The surface that the binder covered on the archease domain-containing protein of Chlorella desiccata combined a helix bearing acidic and aromatic side chains, neighbouring loops, and an arginine-rich stretch near the amino terminus. The binder was a three-helix miniprotein of 68 residues. Nothing was assayed: all structures and effects on binding were model predictions.

Target: MAEQPNYESLPQRTPRQKRKRDYVTADKVESACDDGNATIALNKKETTATLAATTGGAAPAESKDQGNGTKKDARNDKAPSEAGSEPAEYRACAEPGQKFEYLDHTADVQLHSWGENLQEAFENVALCMFNYMTPLEGISLSTSTSGTRSYKAEAHDLPSLLYHWLDELLFEFSTDFFVPKSMRITKFDRENWKIEAEAEGELFARQRHVSGTEIKAITYSAMQINETEGDAEIFVIVDI

Starting binder: QDRQVTEEEFEARLDAFLAKVDPKFREELGNIMDKVFDNYLEVQPFPLTKDALQKLMERHLAKIKAAN

The two are predicted to dock like this:
């Protein structure tokens, strides 16, 4: 278990056909389906016409655990999902006839983390990133999906190491939705700009975990990595 | 752009991507992406958009190549 790469090698691909249809042909040149809406209509054919979409899942504000010495606390319980932030920017637009346009902008958030040294700050900024996507308070290390993951990142200088560290974590998360609750860097190589780390956590589960806001990309915008004796600090902006 | 790709869109995009990949990597990449898609369907904290799918296919291919 200790040697598990973040991603496990799968057995040879069962042809998708095993589930539905032939695998791939040499030069298969077919477009995807085109009938987006029509497909939906087909799929919906089920009389359910009511678009009562906006409900369901959202309703169950999880909470609970009350019995545990919690005291009601807290008013925080109704944390309105911050994911609802509106677009925070003005919108430029093209006049008719101009051969350009502006596409939607993503709102950004700045992560700020620190530690007694850079290694700890890198651990904490990773947890900061995941906590933005789902509250780490809800992640348990004692469920059937709890386990460990190993991560590796490398780059060519300190800013790019921070970028690739977070980007690798985000990539691994987007593969199977494992959420680190703890992060321990086991190798922080400042000569060759390499990181190795181990995390404990569990898989995201809709019935138990709250979805925060998706972080889609790491950026170099306003990136700061400050280090003095006994203190290290990171600022990094991520796209949401 | 923010919507979950359908299974049909996933299959078509994966097949088109695999057609351009060195044959020796196709089976492994296809198996990985099938599992990725299943994870999105089951867990779904965030949708698998067309752009996310493209990035995941590219990054997983790069990981497979680096491991070989």
């Amino acid at each position: 278990m200790a040697e598990q790469p973040n991603y496990e090698s799968l057995p040879q691909r069962t042809p998708r056909q095993k589930r539905k249809r032939d695998y791939v042909t040499a030069d298969k040149v077919e477009s995807a389906c085109d009938d987006g809406n029509a497909t939906i209509a087909l799929n919906k054919k089920e009389t359910t016409a009511t678009l009562a979409a906006t409900t369901g899942g959202a309703a169950p504000a999880e909470s609970k655990d009350q019995g545990n010495g919690t005291k009601k606390d807290a008013r925080n319980d109704k944390a309105p999902s911050e994911a609802g932030s509106e677009p925070a920017e003005y919108r430029a637009c093209a006049e008719p006839g101009q051969k350009f346009e502006y596409l939607d902008h993503t709102a950004d958030v700045q992560l700020h983390s620190w530690g007694e040294n850079l290694q700890e700050a890198f651990e904490n900024v990773a947890l900061c990133m995941f906590n933005y996507m789902t509250p780490l308070e809800g992640i348990s290390l004692s469920t059937s999906t709890s386990g460990t993951r190993s991560y590796k990142a490398e780059a060519h200088d300190l800013p790019s190491l921070l970028y690739h560290w977070l980007d690798e974590l985000l990539f691994e998360f987007s593969t199977d939705f494992f959420v680190p609750k703890s992060m321990r860097i086991t190798k922080f190589d400042r000569e060759n700009w390499k990181i190795e780390a181990e995390a404990e956590g569990e898989l995201f589960a809709r019935q138990r975990h709250v979805s925060g806001t998706e972080i889609k990309a790491i950026t170099y915008s306003a990136m700061q990595i400050n280090e003095t004796e006994g203190d290290a600090e990171i600022f990094v902006i991520v796209d949401i | 752009q923010d919507r979950q790709v359908t299974e049909e869109e996933f299959e078509a995009r994966l097949d088109a991507f695999l057609a351009k990949v060195d044959p020796k990597f196709r089976e492994e990449l296809g198996n990985i992406m099938d599992k990725v898609f299943d994870n999105y369907l089951e867990v779904q904290p965030f949708p698998l958009t067309k752009d996310a799918l493209q990035k995941l296919m590219e990054r997983h291919l790069a990981k497979i190549k680096a491991a070989n």

Each trial mutated the parent, the best binder up to that point. The first, Asn39Arg/Tyr40His, altered helix 2, where both residues lay against the target's Phe177 and hydrogen-bonded to its backbone, at Thr175 and Ser174 respectively. Predicted binding was much stronger, and this variant became the parent. His40 kept the tyrosine's contacts, while Arg39 bonded to the backbone of the target's Asp176 and Phe204. Arginine's reach and multiple donors probably helped, although the mutations were not separated.

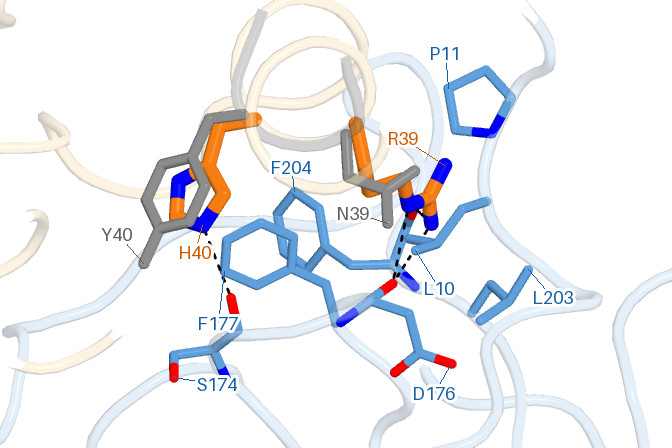
Asn39Arg/Tyr40His near the target's Asp176, Phe177 and Phe204, with old side chains gray, new ones orange and target residues blue. Throughout, dashed lines are the polar contacts of just the one model drawn; a bond that most other predictions lack is treated as absent in the text.

Asp15Phe/Lys63Trp/Ala67Gln replaced two residues without steady contacts and helix 3's Lys63, which touched the target's Glu168 and Phe171. The predicted effect was strongly negative. The new aromatics settled on amino-terminal target residues, including Tyr23 and Tyr7, while the binder's Phe10 and Glu11 left the target's Arg16. The added contacts may have competed with existing ones.

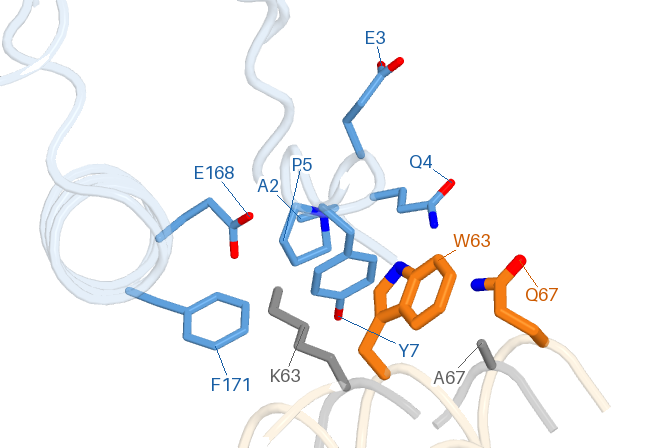
Lys63Trp/Ala67Gln with the target's Tyr7, Glu168 and Phe171.

In Asp2Asn/Pro45Ala/Ala52Lys, only the loop proline had previously engaged the target, at Phe177, Phe204 and Ser211. Predicted affinity was higher, and all three mutations were carried forward. Ala45 retained only the Phe204 contact, but Asn2 hydrogen-bonded to the target's Lys216 and Lys52 paired with its Glu214. These polar links plausibly contributed, though no mutation could be credited alone.

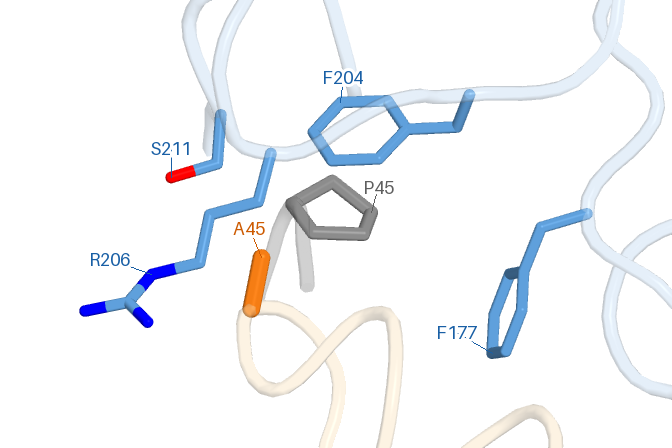
Pro45Ala beside the target's Phe177, Phe204 and Ser211.

Glu11Arg/Arg26Gln/Asp34Val removed two acids, paired with the target's Arg13 and, for Glu11, Arg16, along with an arginine resting on its Pro11. Predicted binding was essentially unchanged, and the parent stayed. None of the replacements made a steady contact, suggesting that these interactions were worth little.

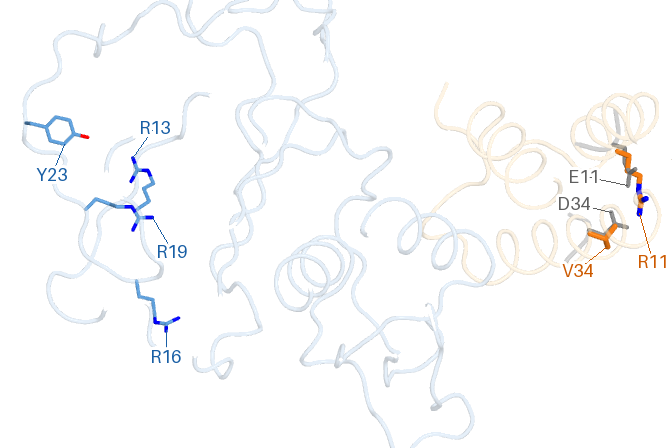
Glu11Arg/Asp34Val near the target's Arg13, Arg16 and Arg19.

Ala19Lys/Arg39Asn/His40Tyr changed an alanine grazing the target's Leu10 and restored the original pair over its Phe177, where Arg39 had bonded to the backbone. The combination was predicted to weaken binding and was dropped. Lys19 found no partner, and Asn39 returned to the target's Thr175, losing the bonds to Asp176 and Phe204. This supported the value of the Arg39/His40 pair.

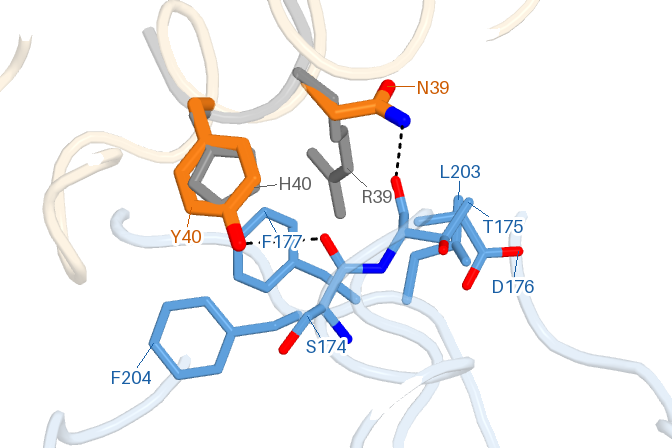
Arg39Asn/His40Tyr with the target's Thr175, Asp176, Phe177 and Phe204.

Gln54Leu/Arg59Phe exchanged a non-contacting glutamine and an arginine that bridged the target's Asp167 and Glu168 while lying on Phe171. Predicted affinity was lower, so the parent remained. The binder adopted a different pose, with Phe59 against the target's Glu168, Phe171 and Glu172. A ring could pack there but offered the acids no countercharge, a likely cause.

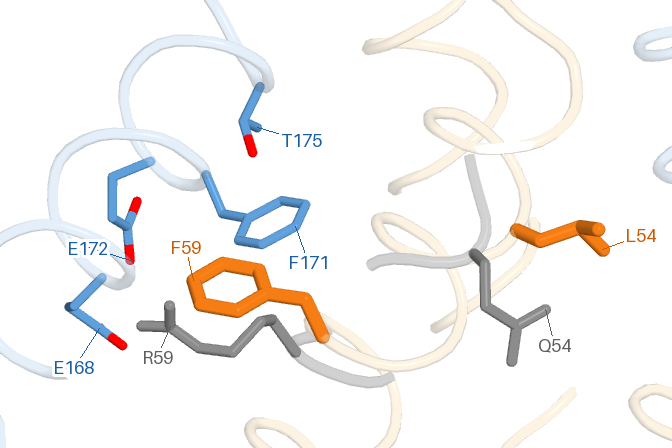
Gln54Leu/Arg59Phe near the target's Glu168, Phe171 and Glu172, with the old binder overlaid on the new pose.

Phe46Ala/Leu56Met altered a loop phenylalanine nestled among the target's Phe173, Phe177 and Phe204, and a helix 3 leucine on its Phe171 and Ser174. The variant was expected to reduce affinity and was set aside. Met56 preserved the leucine's contacts, whereas Ala46 touched only the target's Glu214, pointing to the vacated aromatic pocket as the probable cost.

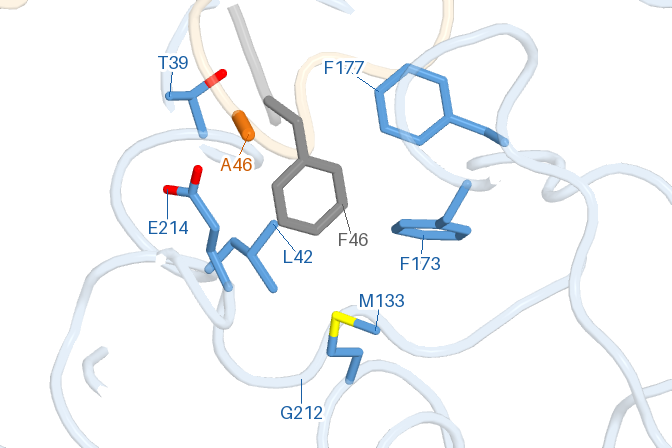
Phe46Ala with the target's Phe173, Phe177 and Glu214.

Asp34Glu/Val36Ile/Lys63Arg enlarged residues that met the target at Arg13, at Thr175, and at Glu168, Phe171 and Glu172, respectively. The predicted effect was neutral, leaving the parent in place. Glu34 switched to the target's Arg19 and the others kept their partners, as might be expected with conserved chemistry.

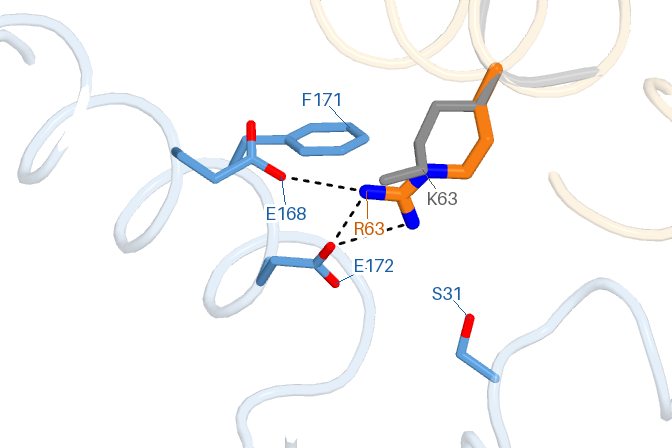
Lys63Arg by the target's Glu168, Phe171 and Glu172, with the old binder superimposed on the new pose.

Glu11Asp/Phe46Met/Leu56Lys changed the acid facing the target's Arg13 and Arg16, the ring in its aromatic pocket, and the leucine on its Phe171. Predicted binding was far weaker, and the variant was discarded. Asp11 paired with the target's Arg13 and Arg19, Met46 lost Phe204, and Lys56 hydrogen-bonded around Ser174 and Thr175. Poorer pocket filling or the cost of desolvating lysine could have been responsible.

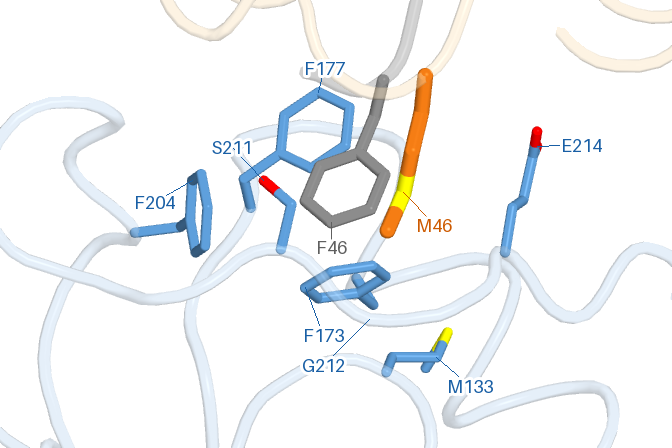
Phe46Met among the target's Met133, Phe173, Phe177 and Phe204.

Phe10Asp/Phe46Leu replaced helix 1's ring on the target's Arg16 together with the pocket phenylalanine. Predicted affinity was much lower, and neither mutation was kept. Asp10 had no steady partner, and Leu46 contacted only the target's Glu214. Leucine apparently could not stand in for the ring, although losing Phe10 may also have hurt.

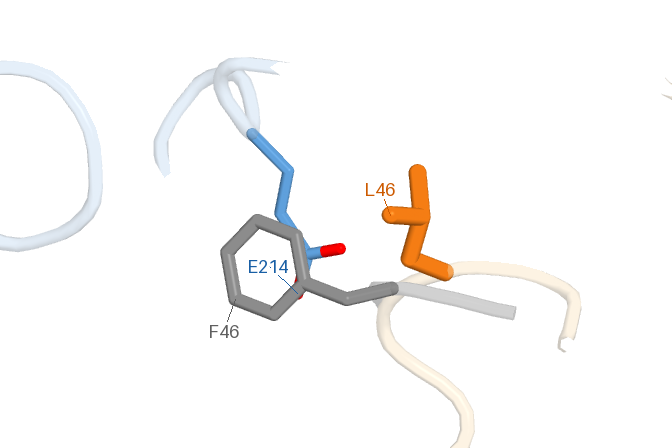
Phe46Leu beside the target's Glu214, with the old binder overlaid on the new pose.

Glu11Asp/Ala19Lys/Asp38Glu varied two acids paired with the target's Arg16 and the alanine near its Leu10. Predicted binding held level, and the parent was retained. All three positions lost contact, and the binder's Asn2 bond to the target's Lys216 disappeared, so these links seemed dispensable.

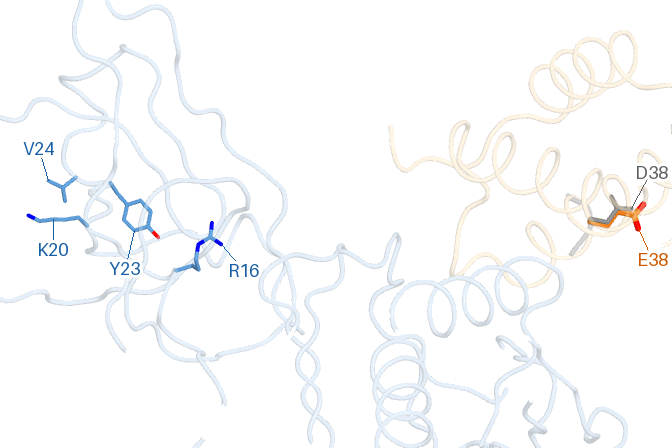
Asp38Glu near the target's Arg16, Lys20 and Tyr23.

Ala19Lys/Lys35Tyr/Val43Leu combined the same alanine substitution with changes to a non-contacting helix 2 lysine and a valine against the target's Phe177 and Phe204. The predicted effect was negative, so the parent stood. Tyr35 reached the target's Arg21 and Asp176, Leu43 kept the valine's partners, and Lys19 touched nothing steadily. These contacts did not explain the loss.

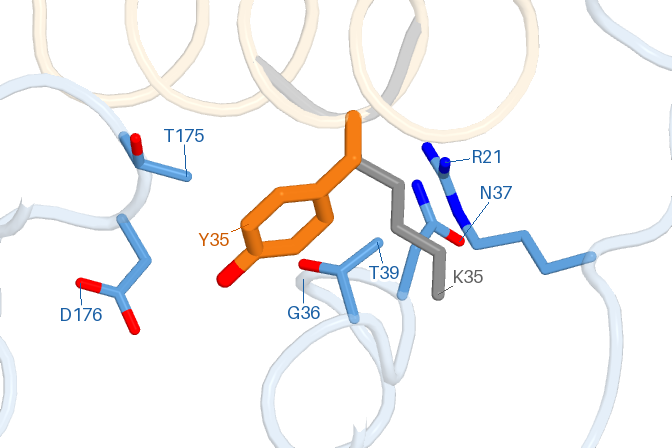
Lys35Tyr near the target's Arg21 and Asp176, with the old binder superimposed on the new pose.

Asp15Asn/Lys63Asp neutralized an acid skimming the target's Leu10 and Arg13 and reversed the charge facing its Glu168 and Glu172. Predicted affinity was about the same, and the parent continued. Asp63 sat near the like-charged Glu172, while the binder's Asn15 and Leu18 leaned on the target's Arg13. Either the lysine's salt bridges mattered little or the new packing compensated.

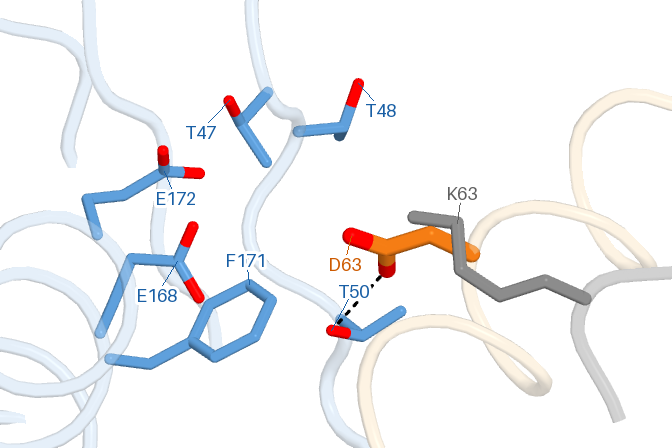
Lys63Asp with the target's Glu168, Phe171 and Glu172.

Glu11Asp/Gln54Met shortened the acid paired with the target's Arg13 and Arg16 and replaced a glutamine without steady contacts. There was no clear predicted effect, and neither was adopted. Asp11 only brushed Arg16 and Met54 remained unengaged, again suggesting a permissive position 11.

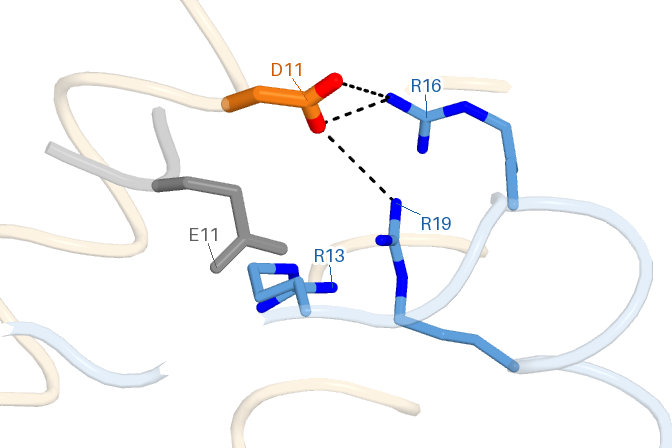
Glu11Asp near the target's Arg13, Arg16 and Arg19.

Phe46Trp/Lys63Arg enlarged the ring in the target's aromatic pocket and the cation beside its Glu168 and Glu172. Predicted binding was comparable, and the parent was kept. Arg63 preserved the salt bridges. Trp46 retained the phenylalanine's partners, reached the target's Met133 and hydrogen-bonded to its Gly212 backbone, indicating room for a larger aromatic without evident benefit.

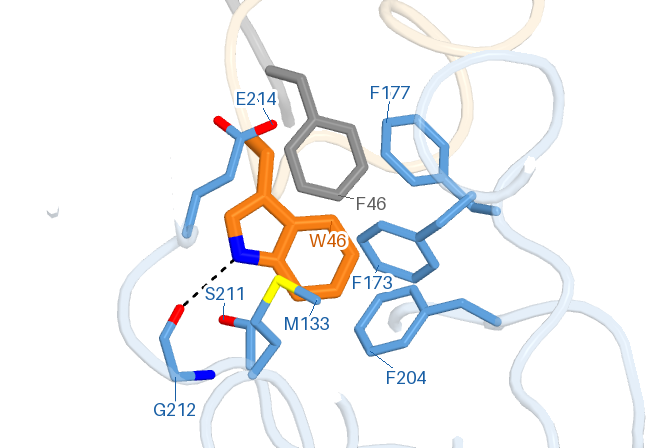
Phe46Trp among the target's Met133, Phe173, Phe177, Phe204 and Gly212.

The best design overall came from the third trial and carried Asp2Asn/Asn39Arg/Tyr40His/Pro45Ala/Ala52Lys. Its interface was modelled with confidence, and its predicted binding was much stronger than the starting binder's.

Final binder: QNRQVTEEEFEARLDAFLAKVDPKFREELGNIMDKVFDRHLEVQAFPLTKDKLQKLMERHLAKIKAAN

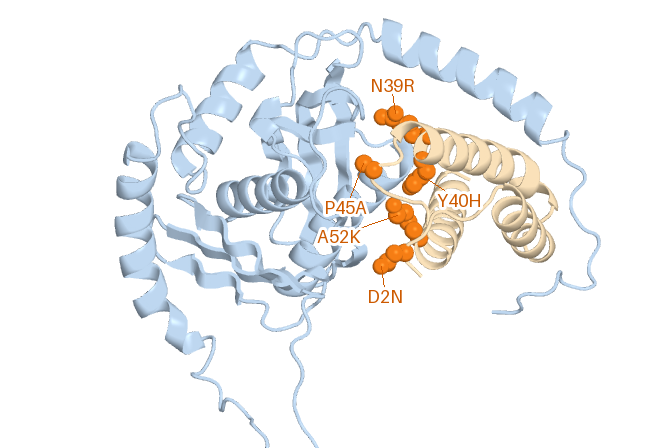
The final complex, with the target pale blue, the binder pale orange and side chains differing from the start as orange spheres.

The predictions favored a binder anchored around the target's Phe173, Phe177 and Phe204, with phenylalanine or tryptophan at binder position 46 and Arg39/His40 alongside, the arginine reaching exposed backbone. Along the target's acidic helix, they favored arginine at binder position 59 and were consistent with a nonpolar residue at 56 against the target's Phe171. Asn2, Ala45 and Lys52 were favored as a group. Binder position 63 tolerated either charge, and the acids at 11, 34 and 38 appeared replaceable. Although each was tested only in combination, the changes disfavored were non-aromatic residues at 46, lysine at 56, phenylalanine at 59, aspartate at 10, and added aromatics at 15, 35 or 63 that reached toward the target's amino-terminal region.